The starting design is a 122-residue nanobody directed at a bacterial transposase IS200-like domain-containing protein. The structures and binding effects described here come from computation and are presumably reasonable estimates, but none has been measured.

Target sequence: MPRPLHISYKNAFYHITSRGHRKEKIFYDDKDKKTFIQKLDEAFRKYDITCYAYCLMDNHYHLFIKTAKPNISLVLHYLNTSYANWFCTRYQL

Starting nanobody: QVQLQESGGGLVQAGGSLRLSCAASGNTDDILATGWYRQAPGKERELVAGILILGITNYADSVKGRFTISRDNAKNTVYLQMNSLKPEDTAVYYCAVSDYLDARTEEDYDYWGQGTQVTVSS

Predicted starting complex, target first:
């Protein structure tokens, strides 16, 4: 019996959406948003991501990206960890 | 405070190429967008090309396919490769940077270079 495959596509397009737990803000000011964009840039370079568009709202964001390698989970993990560490440090959590 | 230094301008024959450089120094960590603008005598300054920190680019219709904007983060430098130059490309070229999340107009660019002359002879 063949197992279902988890297919990771080369050159895949993703519309990534994320929001704060229970509508909490993830960006309180422009510095938070600017820092997030800088961390996006780091992640996209590290993992060879092409960005076509982004939108940052106070409690969620949208990204429209293309991966060269089947690495979307690694990219999101890197980004989320990096921003969460910075956010917790800034707000002493 | 960001300082911008343009270079690479000059005199070139129609059909030729030039590469402009915009080197940034100072507090460059907050730069979210870089644009190349140009102003010909008696004309309003216009956007030629732009590049956002995440690598998203845009071009004026008059230069699409001929000009390419690129960024070298290690050198804090943005380039404008200008190919297939025409006499109507003659202008002073300015680089400008913005720290706005959504820089869309000339007014959103806070720091400007002194300009470099590009002259395309027929």
């Amino acid at each position: 019996m063949p197992r279902p495959l988890h297919i990771s596509y080369k050159n895949a397009f993703y519309h990534i959406t994320s929001r704060g737990h229970r509508k909490e803000k993830i960006f309180y000011d422009d510095k938070d948003k600017k820092t997030f964009i800088q961390k996006l840039d780091e992640a996209f370079r590290k993992y060879d991501i092409t960005c076509y568009a982004y939108c940052l709202m106070d409690n969620h964001y949208h990204l429209f990206i293309k991966t060269a390698k089947p690495n979307i989970s690694l990219v999101l993990h890197y980004l989320n960890t990096s921003y969460a560490n910075w956010f917790c440090t800034r707000y002493q959590l | 405070q960001v300082q911008l230094q343009e270079s690479g301008g000059g005199l070139v024959q129609a059909g030729g190429s030039l590469r402009l450089s915009c080197a940034a120094s100072g507090n460059t960590d907050d730069i979210l967008a870089t644009g190349w603008y140009r102003q010909a005598p008696g004309k309003e300054r216009e956007l030629v090309a732009g590049i956002l920190i995440l690598g998203i680019t845009n071009y004026a219709d008059s230069v699409k396919g001929r000009f390419t904007i690129s960024r070298d983060n290690a050198k804090n430098t943005v380039y404008l490769q200008m190919n297939s130059l025409k006499p109507e490309d003659t202008a002073v070229y300015y680089c400008a940077v913005s720290d706005y999340l959504d820089a869309r107009t000339e007014e959103d660019y806070d720091y400007w270079g002194q300009g470099t002359q590009v002259t395309v002879s027929s």

Residues are numbered sequentially along each chain, without an antibody numbering scheme. The nanobody sits against a helical stretch of the target, from Asp30 to Arg45, and a strand, from Cys51 to Tyr54. CDR1 meets the helix, CDR2 spans helix and strand, and CDR3 covers the helix's lysines and reaches the strand. In the binder's framework, Arg71 forms a salt bridge with target Asp41 and lies near the like-charged target Arg45, which binder Asn73 also touches.

Each trial alters the template, meaning the best design so far, and is compared with it. All substitutions are in the binder.

## Trial 1

Ile53→His/Ile56→Leu alters CDR2, where Ile53 rests on target Asp41 and Ile56 lies along the target strand, Cys51 to Tyr54. The change greatly decreases predicted affinity, and no reliable pose emerges. Either a polar ring at 53 or altered branching at 56 could disturb the fit.

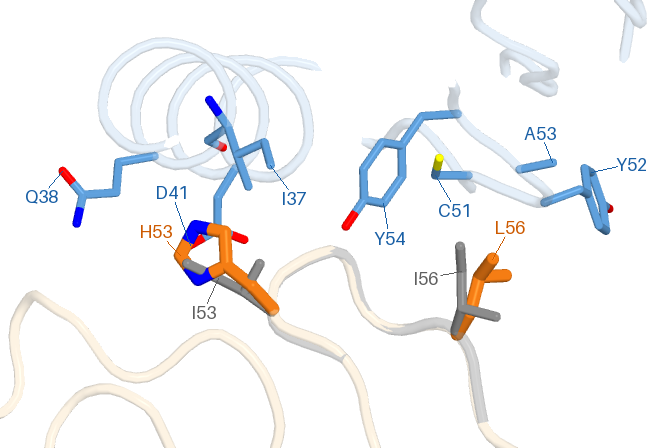
Ile53→His/Ile56→Leu overlaid on the template's pose near target Asp41 and Cys51 to Tyr54, with old side chains gray, new ones orange and target residues blue. The close-ups each come from a single predicted structure, whose polar contacts are dashed; only those that persist from model to model count as bonds in the text.

## Trial 2

In Asp30→Asn/Leu54→Ser, binder Asp30 only grazes target Gln38, while Leu54 nestles among target Ile37, Leu40, Asp41, Phe44, Cys51 and Tyr54. On this prediction, the pair would make binding much weaker. The complex becomes uncertain, plausibly because a small, polar serine cannot fill that largely hydrophobic pocket.

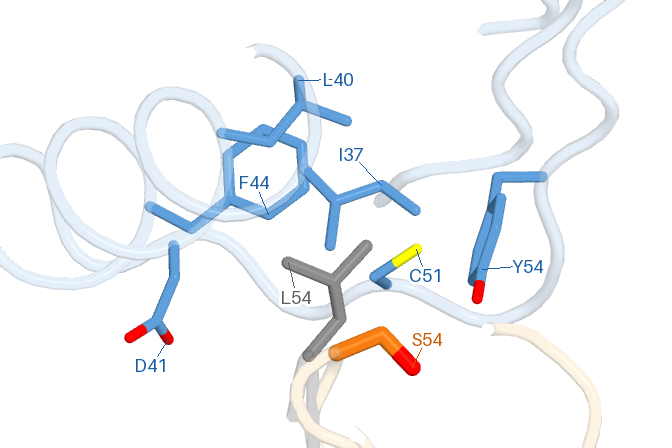
Leu54→Ser overlaid on the template's pose among target Ile37, Leu40, Phe44 and Tyr54.

## Trial 3

Leu54→Trp/Ile56→Trp replaces the residues that occupy the target's pocket and cover its strand. In this model, the binder appears far worse at binding, with no dependable placement. Tryptophan is hydrophobic, but two bulky indoles may exceed the available space.

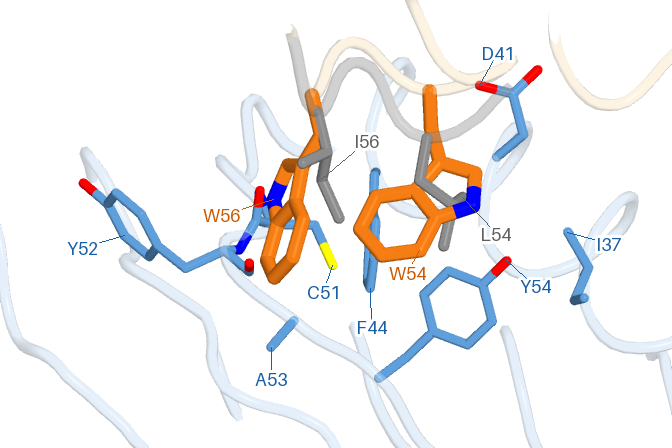
Leu54→Trp/Ile56→Trp overlaid on the template's pose near target Phe44 and Cys51 to Tyr54.

## Trial 4

Asp30→Ser changes the CDR1 residue that brushes target Gln38. Predicted affinity is essentially retained, and the template stays. Ser30 makes no persistent contact, suggesting that the aspartate contributes little.

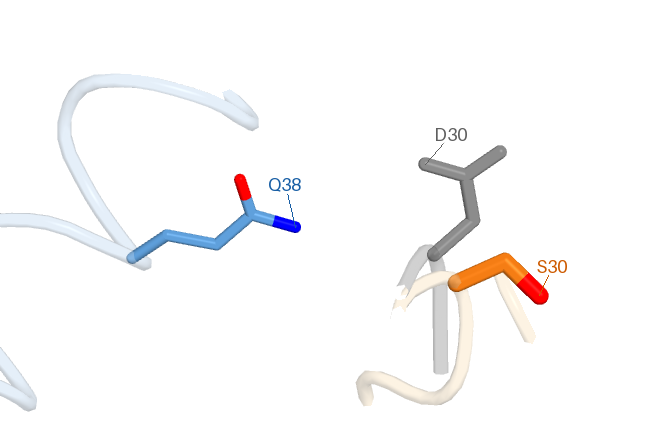
Binder Asp30→Ser beside target Gln38.

## Trial 5

Leu54→His/Leu101→Ile changes the pocket residue and a CDR3 leucine that lies against target Asp30, Lys33 and Lys34, its backbone hydrogen-bonded to target Tyr54. The prediction is that this leaves the binder holding the target far less tightly. No clear pose remains. Burying a polar histidine may be costly, and isoleucine's branch near the backbone may also disturb CDR3.

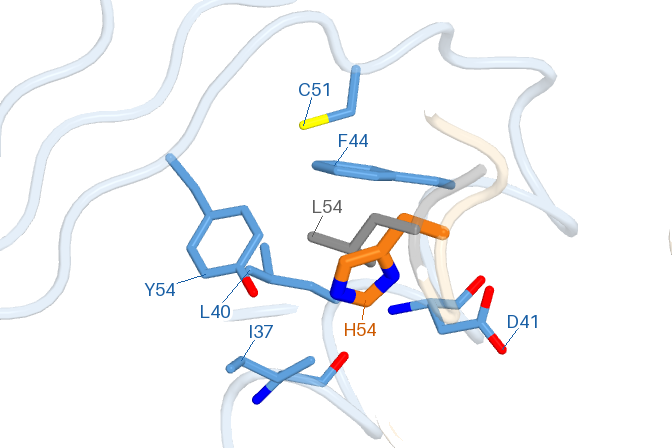
Leu54→His overlaid on the template's pose among target Ile37, Leu40, Phe44 and Tyr54.

## Trial 6

Ile53→Leu reshapes the side chain resting on target Asp41. Under this substitution, predicted affinity goes up, and the variant becomes the template. Leu53 touches target Gln38 as well as Asp41, probably because branching farther from the backbone lets it cover more of the helix. The gain comes despite losing binder Arg71's salt bridge and Leu101's backbone hydrogen bond.

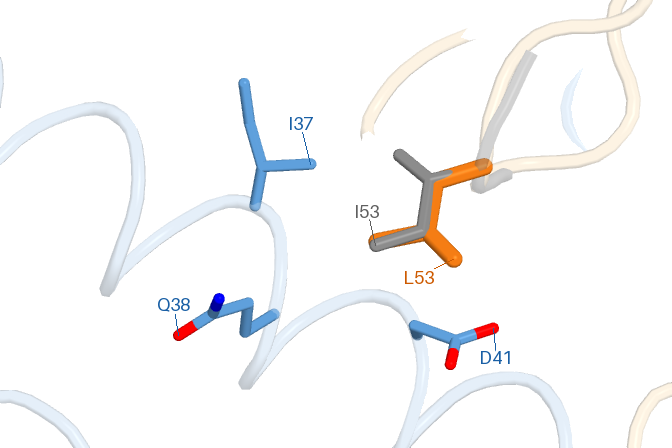
Ile53→Leu beside target Ile37, Gln38 and Asp41.

## Trial 7

Asp99→Pro/Leu101→Thr alters CDR3, where Asp99 makes a backbone hydrogen bond to target Lys34 and Leu101 contacts target Asp30, Lys33 and Lys34. The change sharply decreases computed affinity and leaves the pose unresolved. Proline constrains the backbone and threonine offers less nonpolar surface, so either could unseat the loop.

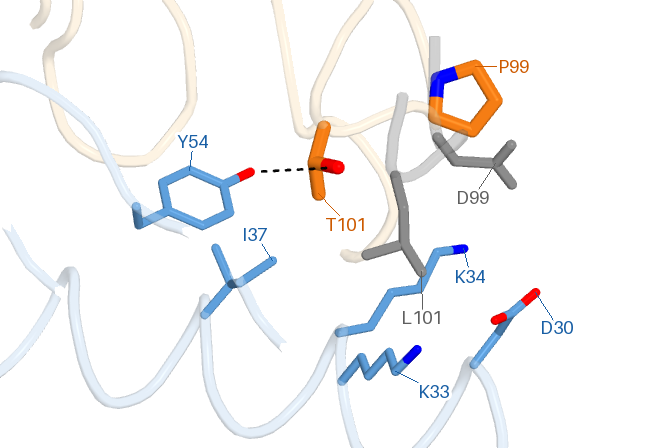
Asp99→Pro/Leu101→Thr near target Asp30, Lys33 and Lys34.

## Trial 8

Leu54→Met/Leu101→Gln replaces the leucines in the target's pocket and against its lysines. On this prediction, binding would be much weaker. With no trustworthy pose, the cause is open: flexible methionine may fit the pocket poorly, or polar glutamine may be a poor partner for the lysines' hydrocarbon stems.

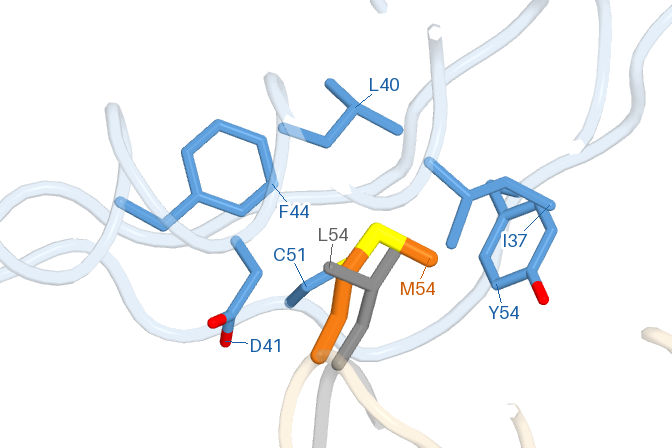
Leu54→Met among target Ile37, Leu40, Phe44 and Tyr54.

## Trial 9

Asp29→Ser/Leu54→Ile changes the pocket leucine and a CDR1 residue whose backbone hydrogen-bonds to target Gln38. In this model, the binder appears no better or worse at binding, so the template stands. Ser29 keeps the bond. Ile54 touches target Asp41, Cys51 and Tyr54 but loses Ile37, Leu40 and Phe44, suggesting that a branched aliphatic residue of this size can suffice without every contact.

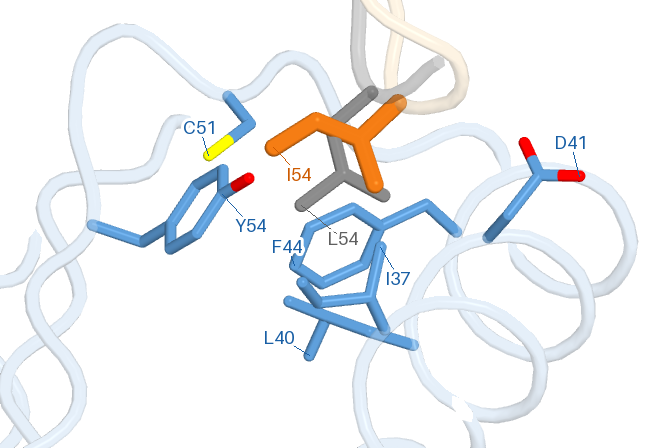
Leu54→Ile among target Ile37, Asp41, Cys51 and Tyr54.

## Trial 10

In Asp30→Glu/Leu53→Phe, binder Asp30 skims target Gln38, and Leu53 rests on target Gln38 and Asp41. Predicted affinity is greatly diminished, and the binder has no settled position. Since position 30 tolerates serine and hardly contacts the target, the bulky ring at 53 is the likelier cause.

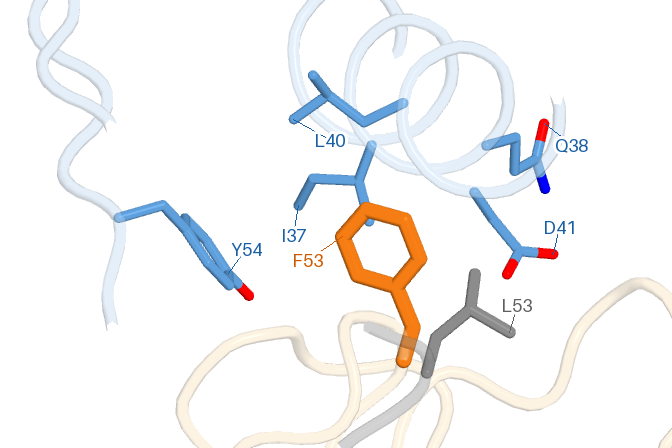
Leu53→Phe overlaid on the template's pose near target Gln38 and Asp41.

## Trial 11

Leu32→Phe/Asp110→Asn changes a CDR1 leucine touching target Lys34 and a CDR3 aspartate with no lasting target contact. The modelled binder probably holds the target more tightly, and both substitutions enter the template. Phe32 spreads across target Lys34, Ile37 and Gln38, while binder Leu101 trades contact with target Asp30 for Ile37. Broader packing is a plausible explanation, although Asn110, still without steady contact, could contribute by removing a charge.

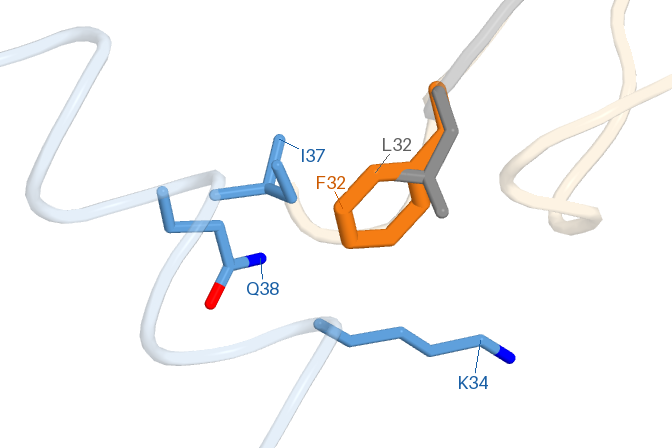
Leu32→Phe beside target Lys34, Ile37 and Gln38.

## Trial 12

Asp29→Pro/Leu53→Phe affects the backbone partner of target Gln38 and the leucine lying on target Gln38 and Asp41. Under this pair, expected affinity goes down steeply, and no convincing pose forms. Phe53 again accompanies a large loss, suggesting crowding, though proline could also distort CDR1.

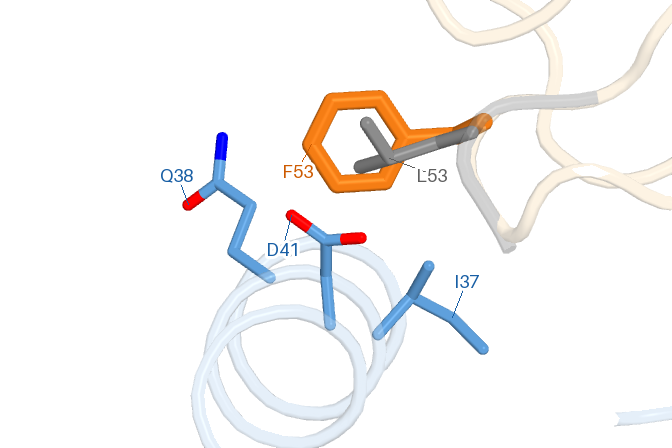
Leu53→Phe near target Ile37, Gln38 and Asp41.

## Trial 13

Ile56→Gly/Asp99→Tyr replaces the residue covering the target strand and the one hydrogen-bonded through its backbone to target Lys34. The change greatly decreases predicted affinity, leaving the arrangement uncertain. Glycine has no side chain to lay on the strand, while tyrosine adds bulk and removes a negative charge near the lysine. Either may matter.

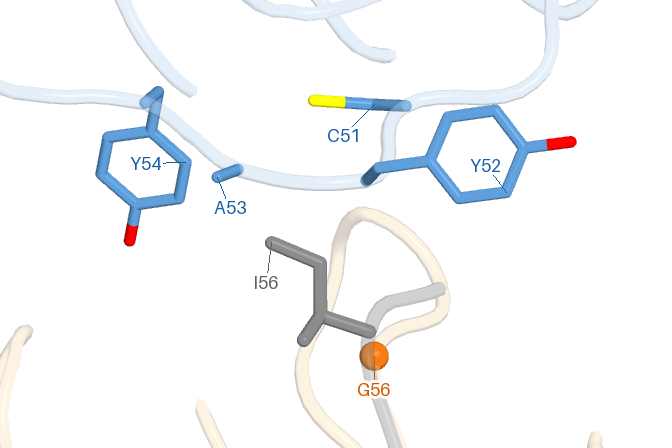
Ile56→Gly beside target Cys51 to Tyr54.

## Trial 14

In Leu52→Phe/Leu54→Tyr, binder Leu52 has only glancing contact with target Tyr54, and Leu54 fills the pocket. On this prediction, the pair would make binding far weaker. No reliable complex results, perhaps because the added rings crowd CDR2 where helix and strand meet.

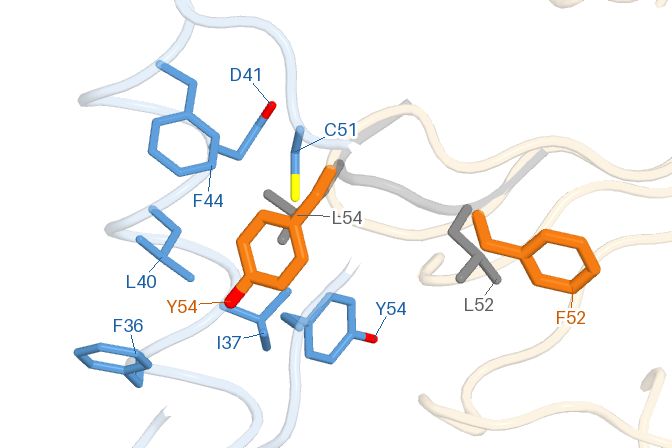
Leu52→Phe/Leu54→Tyr overlaid on the template's pose near target Ile37, Phe44 and Tyr54.

## Trial 15

Asp29→Ser, now alone, changes the residue whose backbone bonds to target Gln38. In this model, binding appears about as good as before, and the template keeps aspartate. The hydrogen bond survives, as expected for an interaction that does not use the binder's side chain.

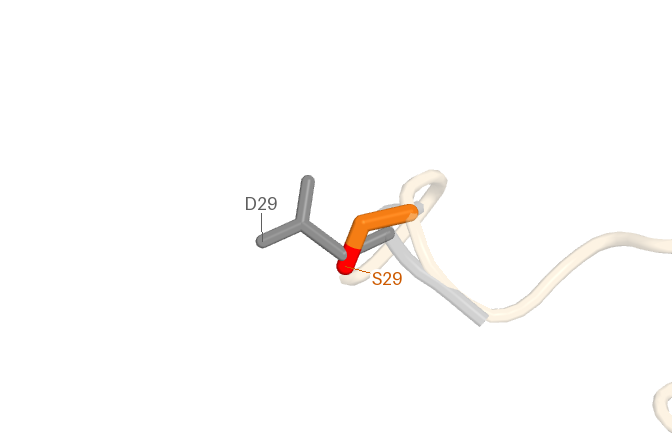
Asp29→Ser, with no target residue close enough to be drawn.

## Trial 16

Leu53→Tyr/Leu54→Phe replaces the adjacent leucines on the target's helix and in its pocket. Computed affinity is severely diminished, with no well-defined pose. As in earlier pairs, aromatic rings here may be too large or rigid for surfaces that accept leucine.

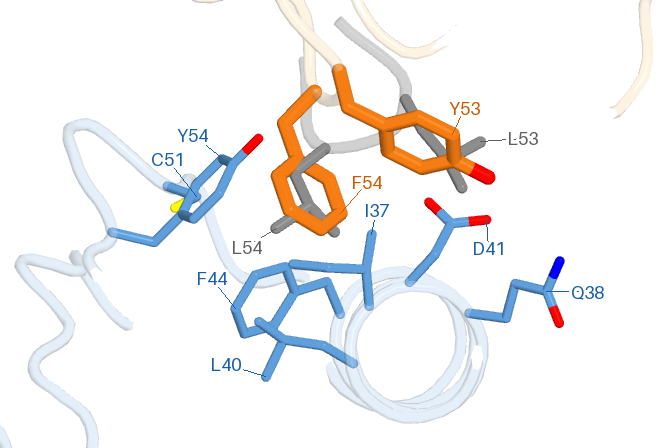
Leu53→Tyr/Leu54→Phe near target Gln38, Asp41, Phe44 and Tyr54.

## Trial 17

Phe32→Trp/Leu101→Trp enlarges two residues on the target helix. Phe32 covers target Lys34, Ile37 and Gln38. Leu101 covers target Lys33, Lys34 and Ile37, and in this template its backbone again bonds to target Tyr54. The modelled binder probably holds the target less tightly.

Both tryptophans keep these contacts, and Trp101 adds a hydrogen bond to target Asp30 and packing against target Tyr54 and Leu56. However, binder Asp29 loses its bond to target Gln38, and Leu53 leaves target Gln38 and Asp41. The larger rings may gain locally while displacing neighboring loops.

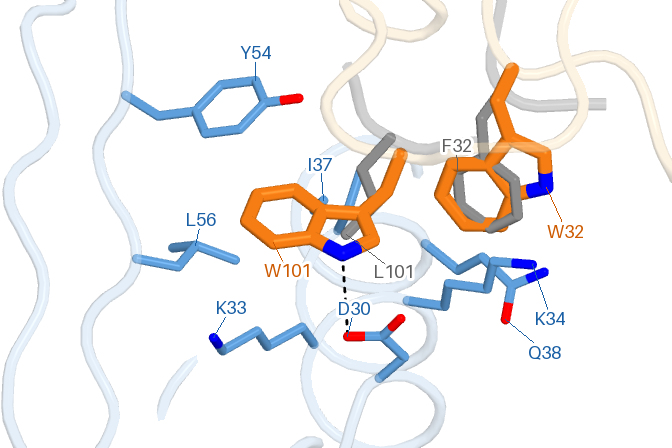
Phe32→Trp/Leu101→Trp near target Asp30, Lys33, Lys34, Ile37 and Gln38.

## Trial 18

Tyr100→Lys/Leu101→Tyr changes a CDR3 tyrosine with no steady target contact and the leucine on target Lys33, Lys34 and Ile37. Under this pair, predicted affinity goes up, and both substitutions join the template. Tyr101 keeps those contacts and the backbone bond to target Tyr54, and also reaches target Asp30. Its ring may suit the lysine stems while its hydroxyl tolerates polar surroundings. Lys100 makes no lasting contact, but an indirect contribution cannot be excluded.

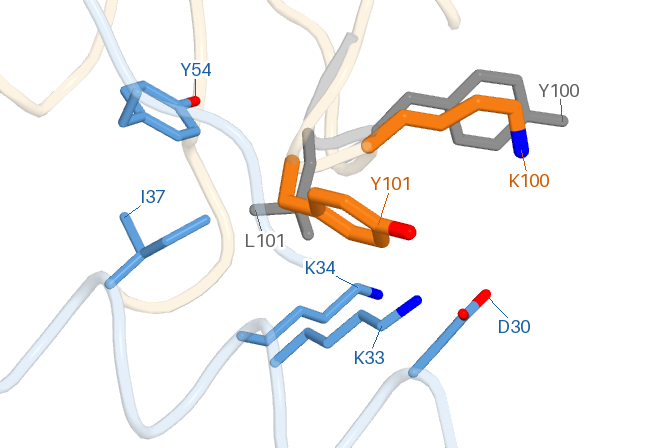
Tyr100→Lys/Leu101→Tyr near target Asp30, Lys33, Lys34 and Ile37.

## Trial 19

Asp29→Asn/Ile56→Glu changes the backbone partner of target Gln38 and the isoleucine on the target strand. The change decreases predicted affinity. Asn29 preserves the hydrogen bond, but Glu56 only skims target Cys51 to Tyr54. The loss probably reflects a charged side chain packing poorly where a nonpolar one lay.

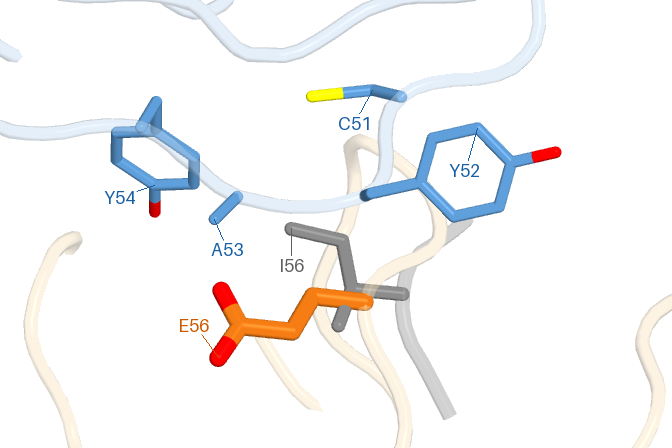
Ile56→Glu beside target Cys51 to Tyr54.

## The resulting design

The best design is the template from trial 18, carrying Leu32→Phe/Ile53→Leu/Tyr100→Lys/Leu101→Tyr/Asp110→Asn. It is predicted to bind far better than the start, with a confidently modelled interface.

Final sequence: QVQLQESGGGLVQAGGSLRLSCAASGNTDDIFATGWYRQAPGKERELVAGILLLGITNYADSVKGRFTISRDNAKNTVYLQMNSLKPEDTAVYYCAVSDKYDARTEEDYNYWGQGTQVTVSS

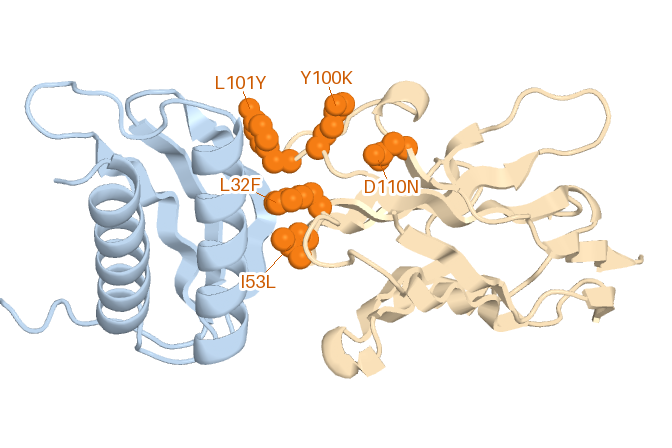
The whole final complex, with the target pale blue, the binder pale orange and side chains that differ from the start shown as orange spheres.

## What the target asks of a binder

The predictions favor branched aliphatic side chains in CDR2: Leu53 on target Gln38 and Asp41, Leu54 in the pocket between helix and strand, and Ile56 along target Cys51 to Tyr54. Isoleucine appears acceptable at 54. Every variant with an aromatic or polar residue at these positions fares worse, as do those with Met54, Leu56 or Gly56, although each carries a second substitution.

Around target Lys33, Lys34 and Ile37, the predictions favor single aromatic rings, Phe32 and Tyr101, each introduced alongside a change with no steady target contact. They disfavor tryptophan at both positions together, and pairs containing isoleucine, threonine or glutamine at 101.

Binder positions 29, 99 and 101 supply backbone hydrogen bonds to target Gln38, Lys34 and Tyr54, respectively. Serine is tolerated at 29 and at the peripheral position 30, whereas proline at 29 or 99, or tyrosine at 99, accompanies large predicted losses. Overall, the predictions favor wider coverage of the helix, provided that CDR2 stays seated.